Client: The target is a response regulator from Sphingomonas. Its site mixes greasy helical patches with hydroxyl groups and flexible basic side chains. How does a nanobody cover the nonpolar surface while satisfying the polar groups beside it?

Target: MTVPIRILVVDDSMTIRAMLETVFAREPGVKVVGVASSAEEAERMIDQFRPSVVTVDIAMPGMDGLALLDRLVAEGQTHVVMLSSHTESAIESLGRGAVGFFDKRRILSDAKGLVQLIRRAARGSIARNPILS

Starting nanobody, numbered sequentially along its chain: QVQLQESGGGLVQAGGSLRLSCAASGRIGDDYDMGWFRQAPGKEREFVAAVDPSDGSTYNADSVKGRFTISRDNAKNTVSLQMNSLKPEDTAVYYCAANDFDPRSGRSKDYWGQGTQVTVSS

This is the structural model for those sequences.
Amino acid sequence: MTVPIRILVVDDSMTIRAMLETVFAREPGVKVVGVASSAEEAERMIDQFRPSVVTVDIAMPGMDGLALLDRLVAEGQTHVVMLSSHTESAIESLGRGAVGFFDKRRILSDAKGLVQLIRRAARGSIARNPILS
Amino acid sequence: QVQLQESGGGLVQAGGSLRLSCAASGRIGDDYDMGWFRQAPGKEREFVAAVDPSDGSTYNADSVKGRFTISRDNAKNTVSLQMNSLKPEDTAVYYCAANDFDPRSGRSKDYWGQGTQVTVSS
């Protein structure tokens, strides 16, 4: 792959953003192009950087991450992977149009799974193929 | 709340070694990440190393790979950073950090220590 997958990270935690950046920096073909700590900042950075994938924390202070998901899905400019410590939110996130969901407590322990999820999300083809189920 | 206390900083000559420790107290669950960040004068705080509490998996920034080793002692609720082959560019305030789940808000929070100075002279 000659063009990297461009990732915007949206999370208000400096430690979570740093861990995501560190995991992705090891991986060829992916690049974090920005980090945002609010929905407003994320929307500006999406316009500026045109990321292929945005990771969104569901539970950010002062903002509903699911509301941001709804707006990004409606705009159709990027693919959204939701991050949360609340794994029960996965069905709702995917039902609202997220192309992936990841437990942010496992960023380091399942870094390979996270990277694989990002690569699938960038293709826009985390398709629910009936043959595979 | 969660309190983090660093120790072990100091002055050391280039090529030398230091071991930093961070003791955590207060409410800390077993399923949180702990790590080290550093901030040199005039620079942004940058990631150094982290360890996953569940299986001890570690991550290091490229600038310290092969020289720094993070380890965690769950029994003592401490995280240590063994720093070998120190260089003047490692001079910074080193901060212990933890991200821990807050059940009241349903989200994780960052916790930081006060920092410990490491100075590497040439």
């Amino acid at each position: 792959m000659t063009v990297p997958i461009r990732i915007l990270v949206v999370d208000d935690s400096m430690t979570i953003r740093a861990m995501l950046e560190t995991v992705f920096a090891r991986e060829p073909g992916v690049k974090v192009v920005g980090v945002a700590s609010s929905a407003e900042e994320a929307e500006r950075m999406i316009d500026q950087f045109r990321p292929s994938v945005v990771t969104v924390d569901i539970a950010m202070p002062g903002m509903d991450g699911l509301a941001l998901l709804d707006r990004l899905v409606a705009e159709g400019q990027t693919h959204v992977v939701m991050l949360s410590s609340h794994t029960e939110s996965a069905i709702e996130s995917l039902g609202r149009g997220a192309v992936g969901f990841f437990d942010k407590r496992r960023i380091l322990s399942d870094a390979k799974g996270l990277v694989q999820l990002i690569r699938r999300a960038a293709r826009g083809s985390i398709a629910r193929n009936p043959i595979l189920s | 709340q969660v309190q983090l206390q660093e120790s072990g900083g100091g002055l050391v000559q280039a090529g030398g070694s230091l071991r930093l420790s961070c003791a955590a107290s207060g409410r800390i669950g077993d399923d949180y990440d702990m790590g080290w960040f550093r901030q040199a004068p005039g620079k942004e705080r940058e990631f150094v190393a982290a360890v996953d509490p569940s299986d001890g998996s570690t991550y290091n920034a490229d600038s310290v790979k092969g020289r720094f080793t993070i380890s965690r002692d769950n029994a003592k609720n401490t995280v240590s950073l063994q720093m070998n082959s120190l260089k003047p560019e490692d001079t910074a305030v080193y901060y212990c950090a933890a991200n821990d789940f807050d059940p009241r808000s349903g989200r994780s929070k960052d916790y930081w220590g006060q920092g410990t100075q490491v100075t590497v002279s040439s």

Consultant: Every structure and binding outcome here is computed rather than measured. Each step makes substitutions in the template, meaning the best binder so far.

Client: Following D52W+S108Y, how does the binder compare with the start?

Consultant: It is predicted to bind worse. In CDR2, D52 lies against target L108 and S109, whereas tryptophan reaches T22, V23, R26 and L108. In CDR3, tyrosine trades serine's hydrogen bond to target K104 for contact with S85 and R105. The binder shifts, perhaps to accommodate the bulk.

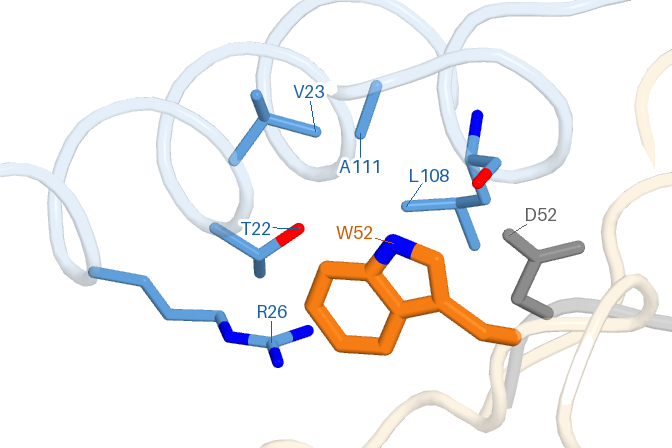
D52W near target T22, V23, R26 and L108, with the old binder overlaid on the new pose (old side chain gray, new orange, target residues blue). Dashes in these pictures mark polar contacts in a single prediction; the description keeps to bonds found in a majority of the models.

Client: Is D33A+N99I beneficial, detrimental or neutral?

Consultant: About neutral in the predictions, so the template stays. Alanine in CDR1 gives up contact with target M19 and L108. Isoleucine in CDR3 loses hydrogen bonds to target S13 and T15 but covers T15, I16 and M19, which may compensate.

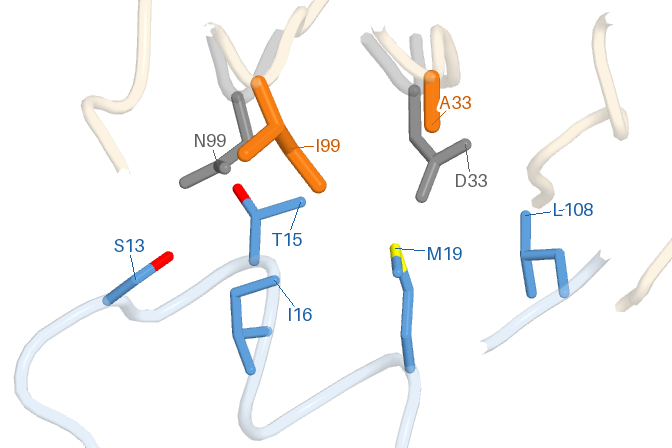
D33A+N99I beside target S13, T15, I16, M19 and L108.

Client: Does D52Y+N99L disrupt association?

Consultant: Yes, predicted association suffers greatly. Tyrosine keeps target S109 but lets go of L108, while leucine exchanges hydrogen bonds for the same neighbors isoleucine has. That casts suspicion on the tyrosine without isolating it.

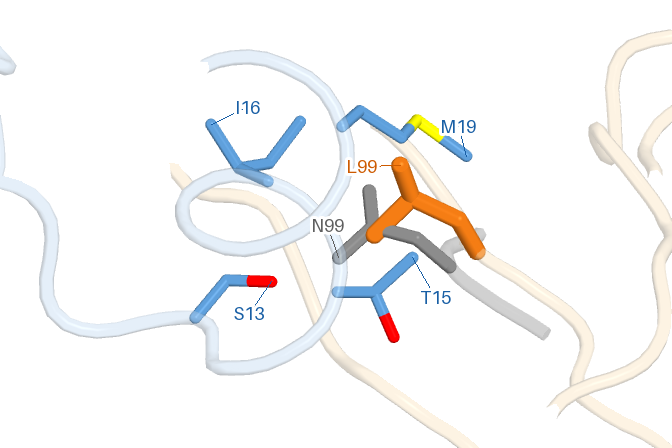
N99L beside target S13, T15, I16 and M19.

Client: How does F101Y+D110H rank against the template?

Consultant: Far below in predicted binding, with no reliable pose. In the template's CDR3, F101 rests on target S85 and H86, while D110 hydrogen-bonds to target S13, T15 and the backbone of M14 and T15. A carboxylate suits the start of a helix like this one, and histidine probably cannot replace it.

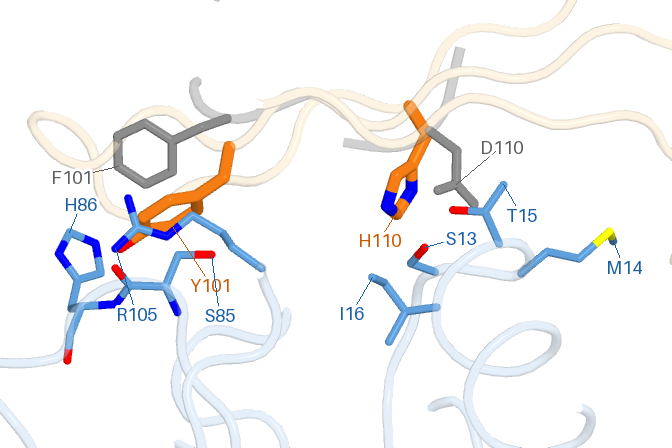
F101Y+D110H overlaid on the earlier pose, near target S13, T15, S85 and H86.

Client: Does D55L+S108K improve binding, or is it a liability?

Consultant: It's a large predicted liability, leaving the binder's placement uncertain. D55 in CDR2 has no steady partner here. Binder S108 hydrogen-bonds to target K104, so a lysine there plausibly meets charge repulsion.

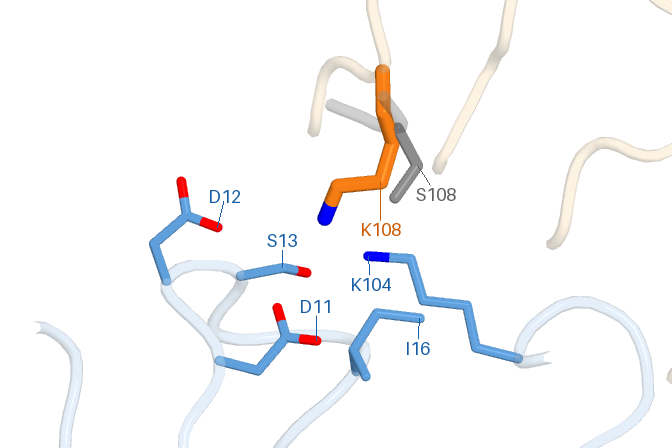
S108K overlaid on the earlier pose, near target D12, S13 and K104.

Client: How does binding compare after Y59E+D110N?

Consultant: It is computed to be far worse, without a trustworthy pose. Glutamate removes the CDR2 ring covering target T22, V23, R26 and L108. Asparagine keeps aspartate's shape but removes its charge from the helix start. Either loss could matter.

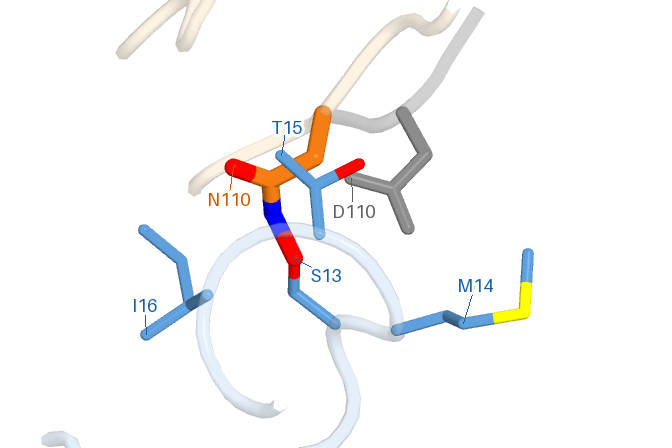
D110N beside target S13, M14, T15 and I16.

Client: Which label fits V51W+G106D?

Consultant: Detrimental, by prediction. Valine in CDR2 only grazes target L108, and tryptophan finds no lasting partner. In CDR3, aspartate replaces glycine's backbone hydrogen bond to target H86 with bonds to S84 and S85. However, binder R107 loses target A59 and binder D52 loses target S109, possibly outweighing the new bonds.

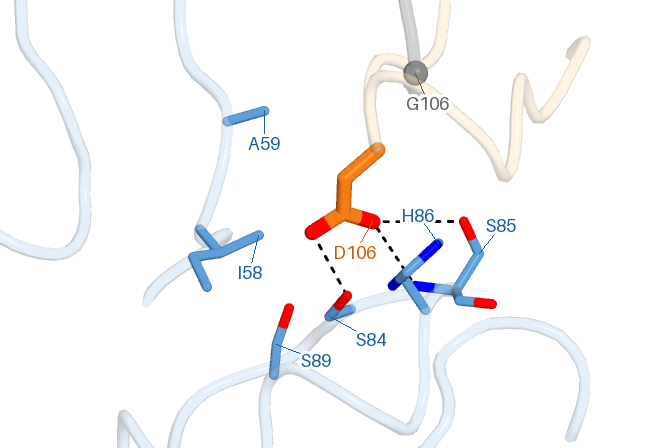
G106D near target A59, S84, S85 and H86.

Client: Does D52E+G106N disturb association?

Consultant: Yes, modelled association weakens. Glutamate retains target L108 and S109, while asparagine loses glycine's bond and merely brushes target I58, A59 and H86. This loop may need glycine's small size or backbone freedom.

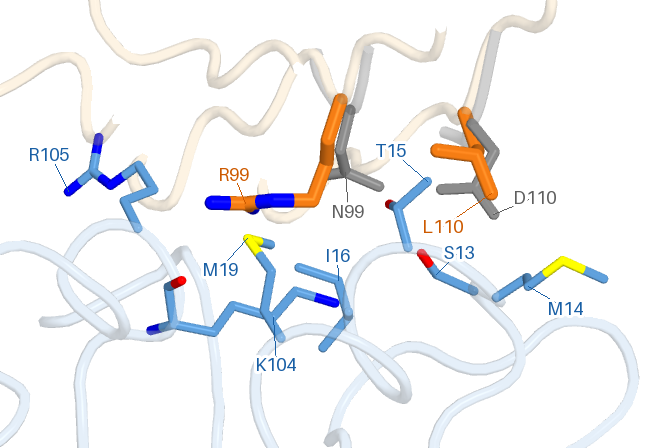
D52E beside target L108 and S109.

Client: Where does D52N+A97V rank?

Consultant: Above the template in predicted binding, so both substitutions carry forward. Where aspartate rests on target L108 and S109, the neutral asparagine only skims R105 and L108. Binder position 97, in CDR3, hardly reaches target T15 either way. These contacts don't explain the gain.

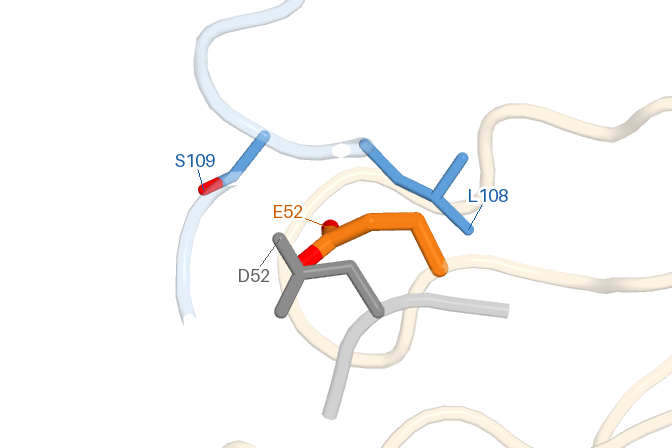
D52E beside target L108 and S109.



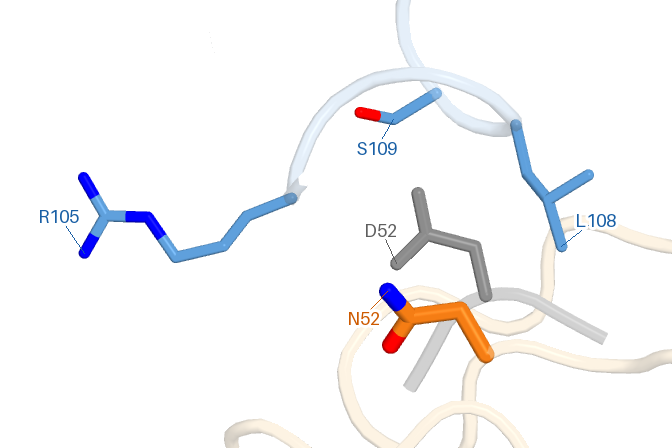
D52N near target R105, L108 and S109.

Client: Is A50Y+P103Y a help or a liability?

Consultant: A serious liability, according to the predictions. In CDR2, alanine already meets target M19, and tyrosine adds L108. In CDR3, position 103 stays marginal, near target H86. The contacts offer no clear cause, though crowding or losing proline's rigidity could contribute.

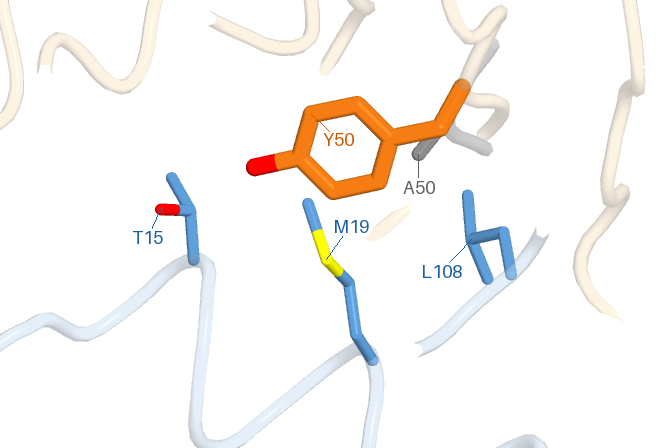
A50Y near target T15, M19 and L108.

Client: Following G106Y+D110S, how does the binder compare?

Consultant: It is expected to bind far worse, and no dependable pose emerges. Tyrosine puts a ring where glycine sits close to target A59, S85 and H86. Serine is probably too short, as well as uncharged, to reproduce aspartate's bonds around target T15.

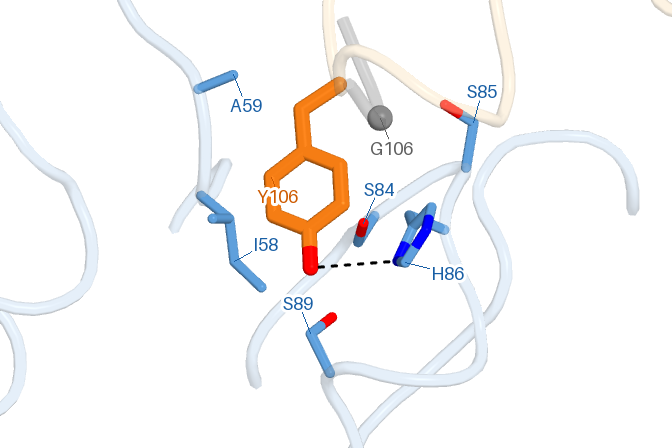
G106Y near target A59, S84, S85 and H86.

Client: How would you label P53V+D100E?

Consultant: Beneficial in the predictions, and it becomes the template. Neither position, in CDR2 and CDR3 respectively, holds a steady contact before or after. Elsewhere, binder F47 gains target M19, binder S57 gains target S109, and binder D62 forms a salt bridge with target R26. The effect appears indirect, perhaps through loop shape.

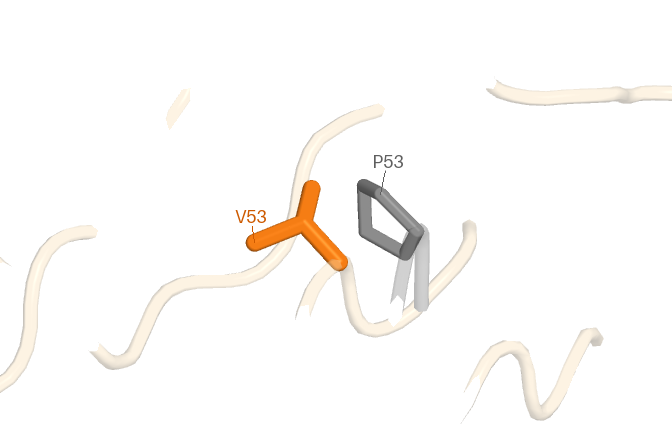
P53V, with no target residue close enough to draw.

Client: Does Y59W+R104T disrupt association?

Consultant: No, predicted association is about unchanged, and the template stays. Tryptophan covers the same target patch as tyrosine: T22, V23, R26, L108 and A111. Either aromatic seems to serve. Binder position 104, in CDR3, only grazes target H86 in both forms.

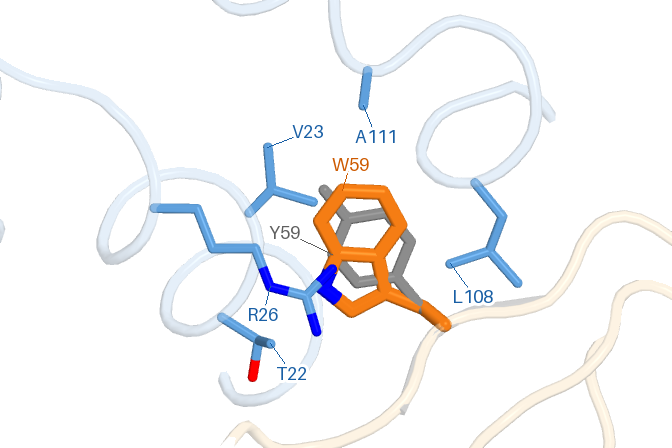
Y59W beside target T22, V23, R26, L108 and A111.

Client: How should D30S+S108D be ranked?

Consultant: Above the template in computed binding, and both are kept. Position 30, in CDR1, has no steady contact either way. Aspartate at 108 turns the hydrogen bond with target K104 into a salt bridge and also bonds to S85. Further bridges join binder D31 and D55 to target R106, and binder D33 to target R105. Charge complementarity is the likely explanation, though neither substitution is tested alone.

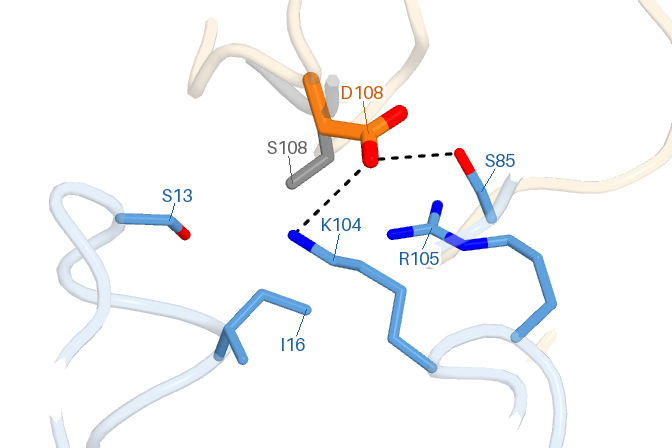
S108D near target S85, K104 and R105.

Client: Does R107S+D108T help or hurt?

Consultant: It hurts predicted binding badly. The long CDR3 arginine lies along target A59, M60 and P61, packing that serine fails to keep. Threonine still hydrogen-bonds to target K104 but cannot form the salt bridge. Both losses plausibly contribute.

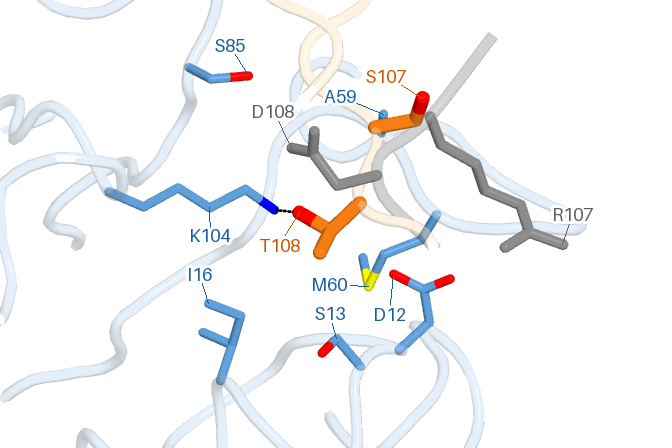
R107S+D108T near target S13, A59, M60 and K104.

Client: How does the binder fare with D31Q+D55L?

Consultant: It is predicted to bind worse. Both aspartates pair with target R106, whereas glutamine only brushes target R105 and leucine only S109. Binder D33 and N99 also lose their bonds to target R105. This suggests the acids support a shared polar network.

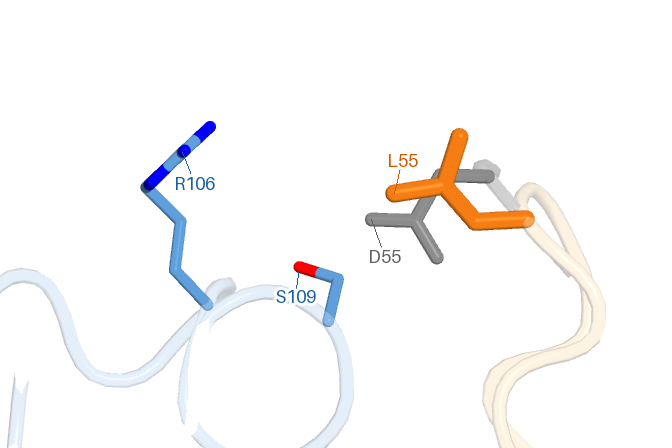
D55L beside target R106 and S109.

Client: Is G106L+R107K beneficial, detrimental or neutral?

Consultant: Strongly detrimental, as modelled. Glycine just skims target A59, while leucine leans on H86. Lysine preserves arginine's charge and contact with target A59, but loses M60 and P61. The salt bridges to target R105 and R106 also disappear, suggesting that changes in this loop spread across the interface.

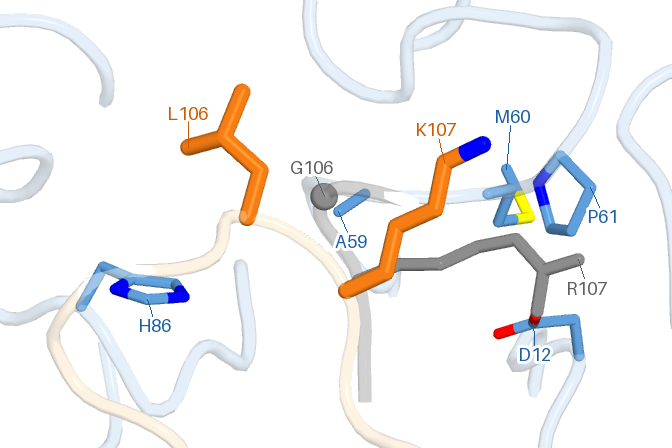
G106L+R107K near target A59, M60, P61 and H86.

Client: Which design comes out best overall?

Consultant: The one carrying D30S+D52N+P53V+A97V+D100E+S108D. It is predicted to bind far better than the start, with a confidently modelled interface.

Its sequence: QVQLQESGGGLVQAGGSLRLSCAASGRIGSDYDMGWFRQAPGKEREFVAAVNVSDGSTYNADSVKGRFTISRDNAKNTVSLQMNSLKPEDTAVYYCVANEFDPRSGRDKDYWGQGTQVTVSS

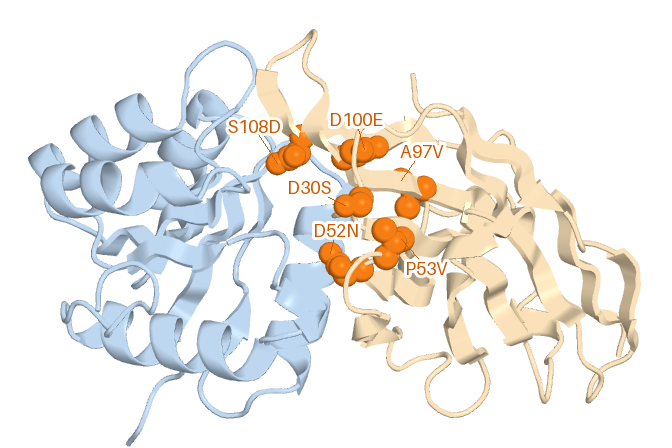
The final complex, with the target pale blue, the binder pale orange and side chains that differ from the start as orange spheres.

Client: What does this target want from a binder?

Consultant: The predictions favor acids facing its basic residues: binder D108 at target K104, binder D33 at target R105, binder D31 and D55 at target R106, and binder D62 at target R26. They also favor binder D110 at the helix start beside target S13, M14 and T15, since every variant replacing it lacks a reliable pose.

For packing, the favored design lays framework F37, F47 and W112 over the helix bearing target M14, A18 and T22. It also has an aromatic at binder 59, where tyrosine or tryptophan seems acceptable, binder F101 against target H86, and binder R107 along target A59 to P61.

The predictions argue against enlarging binder positions 50 or 52, replacing G106, or putting lysine or tyrosine at 108. Because the substitutions come in pairs, each of these preferences remains an inference.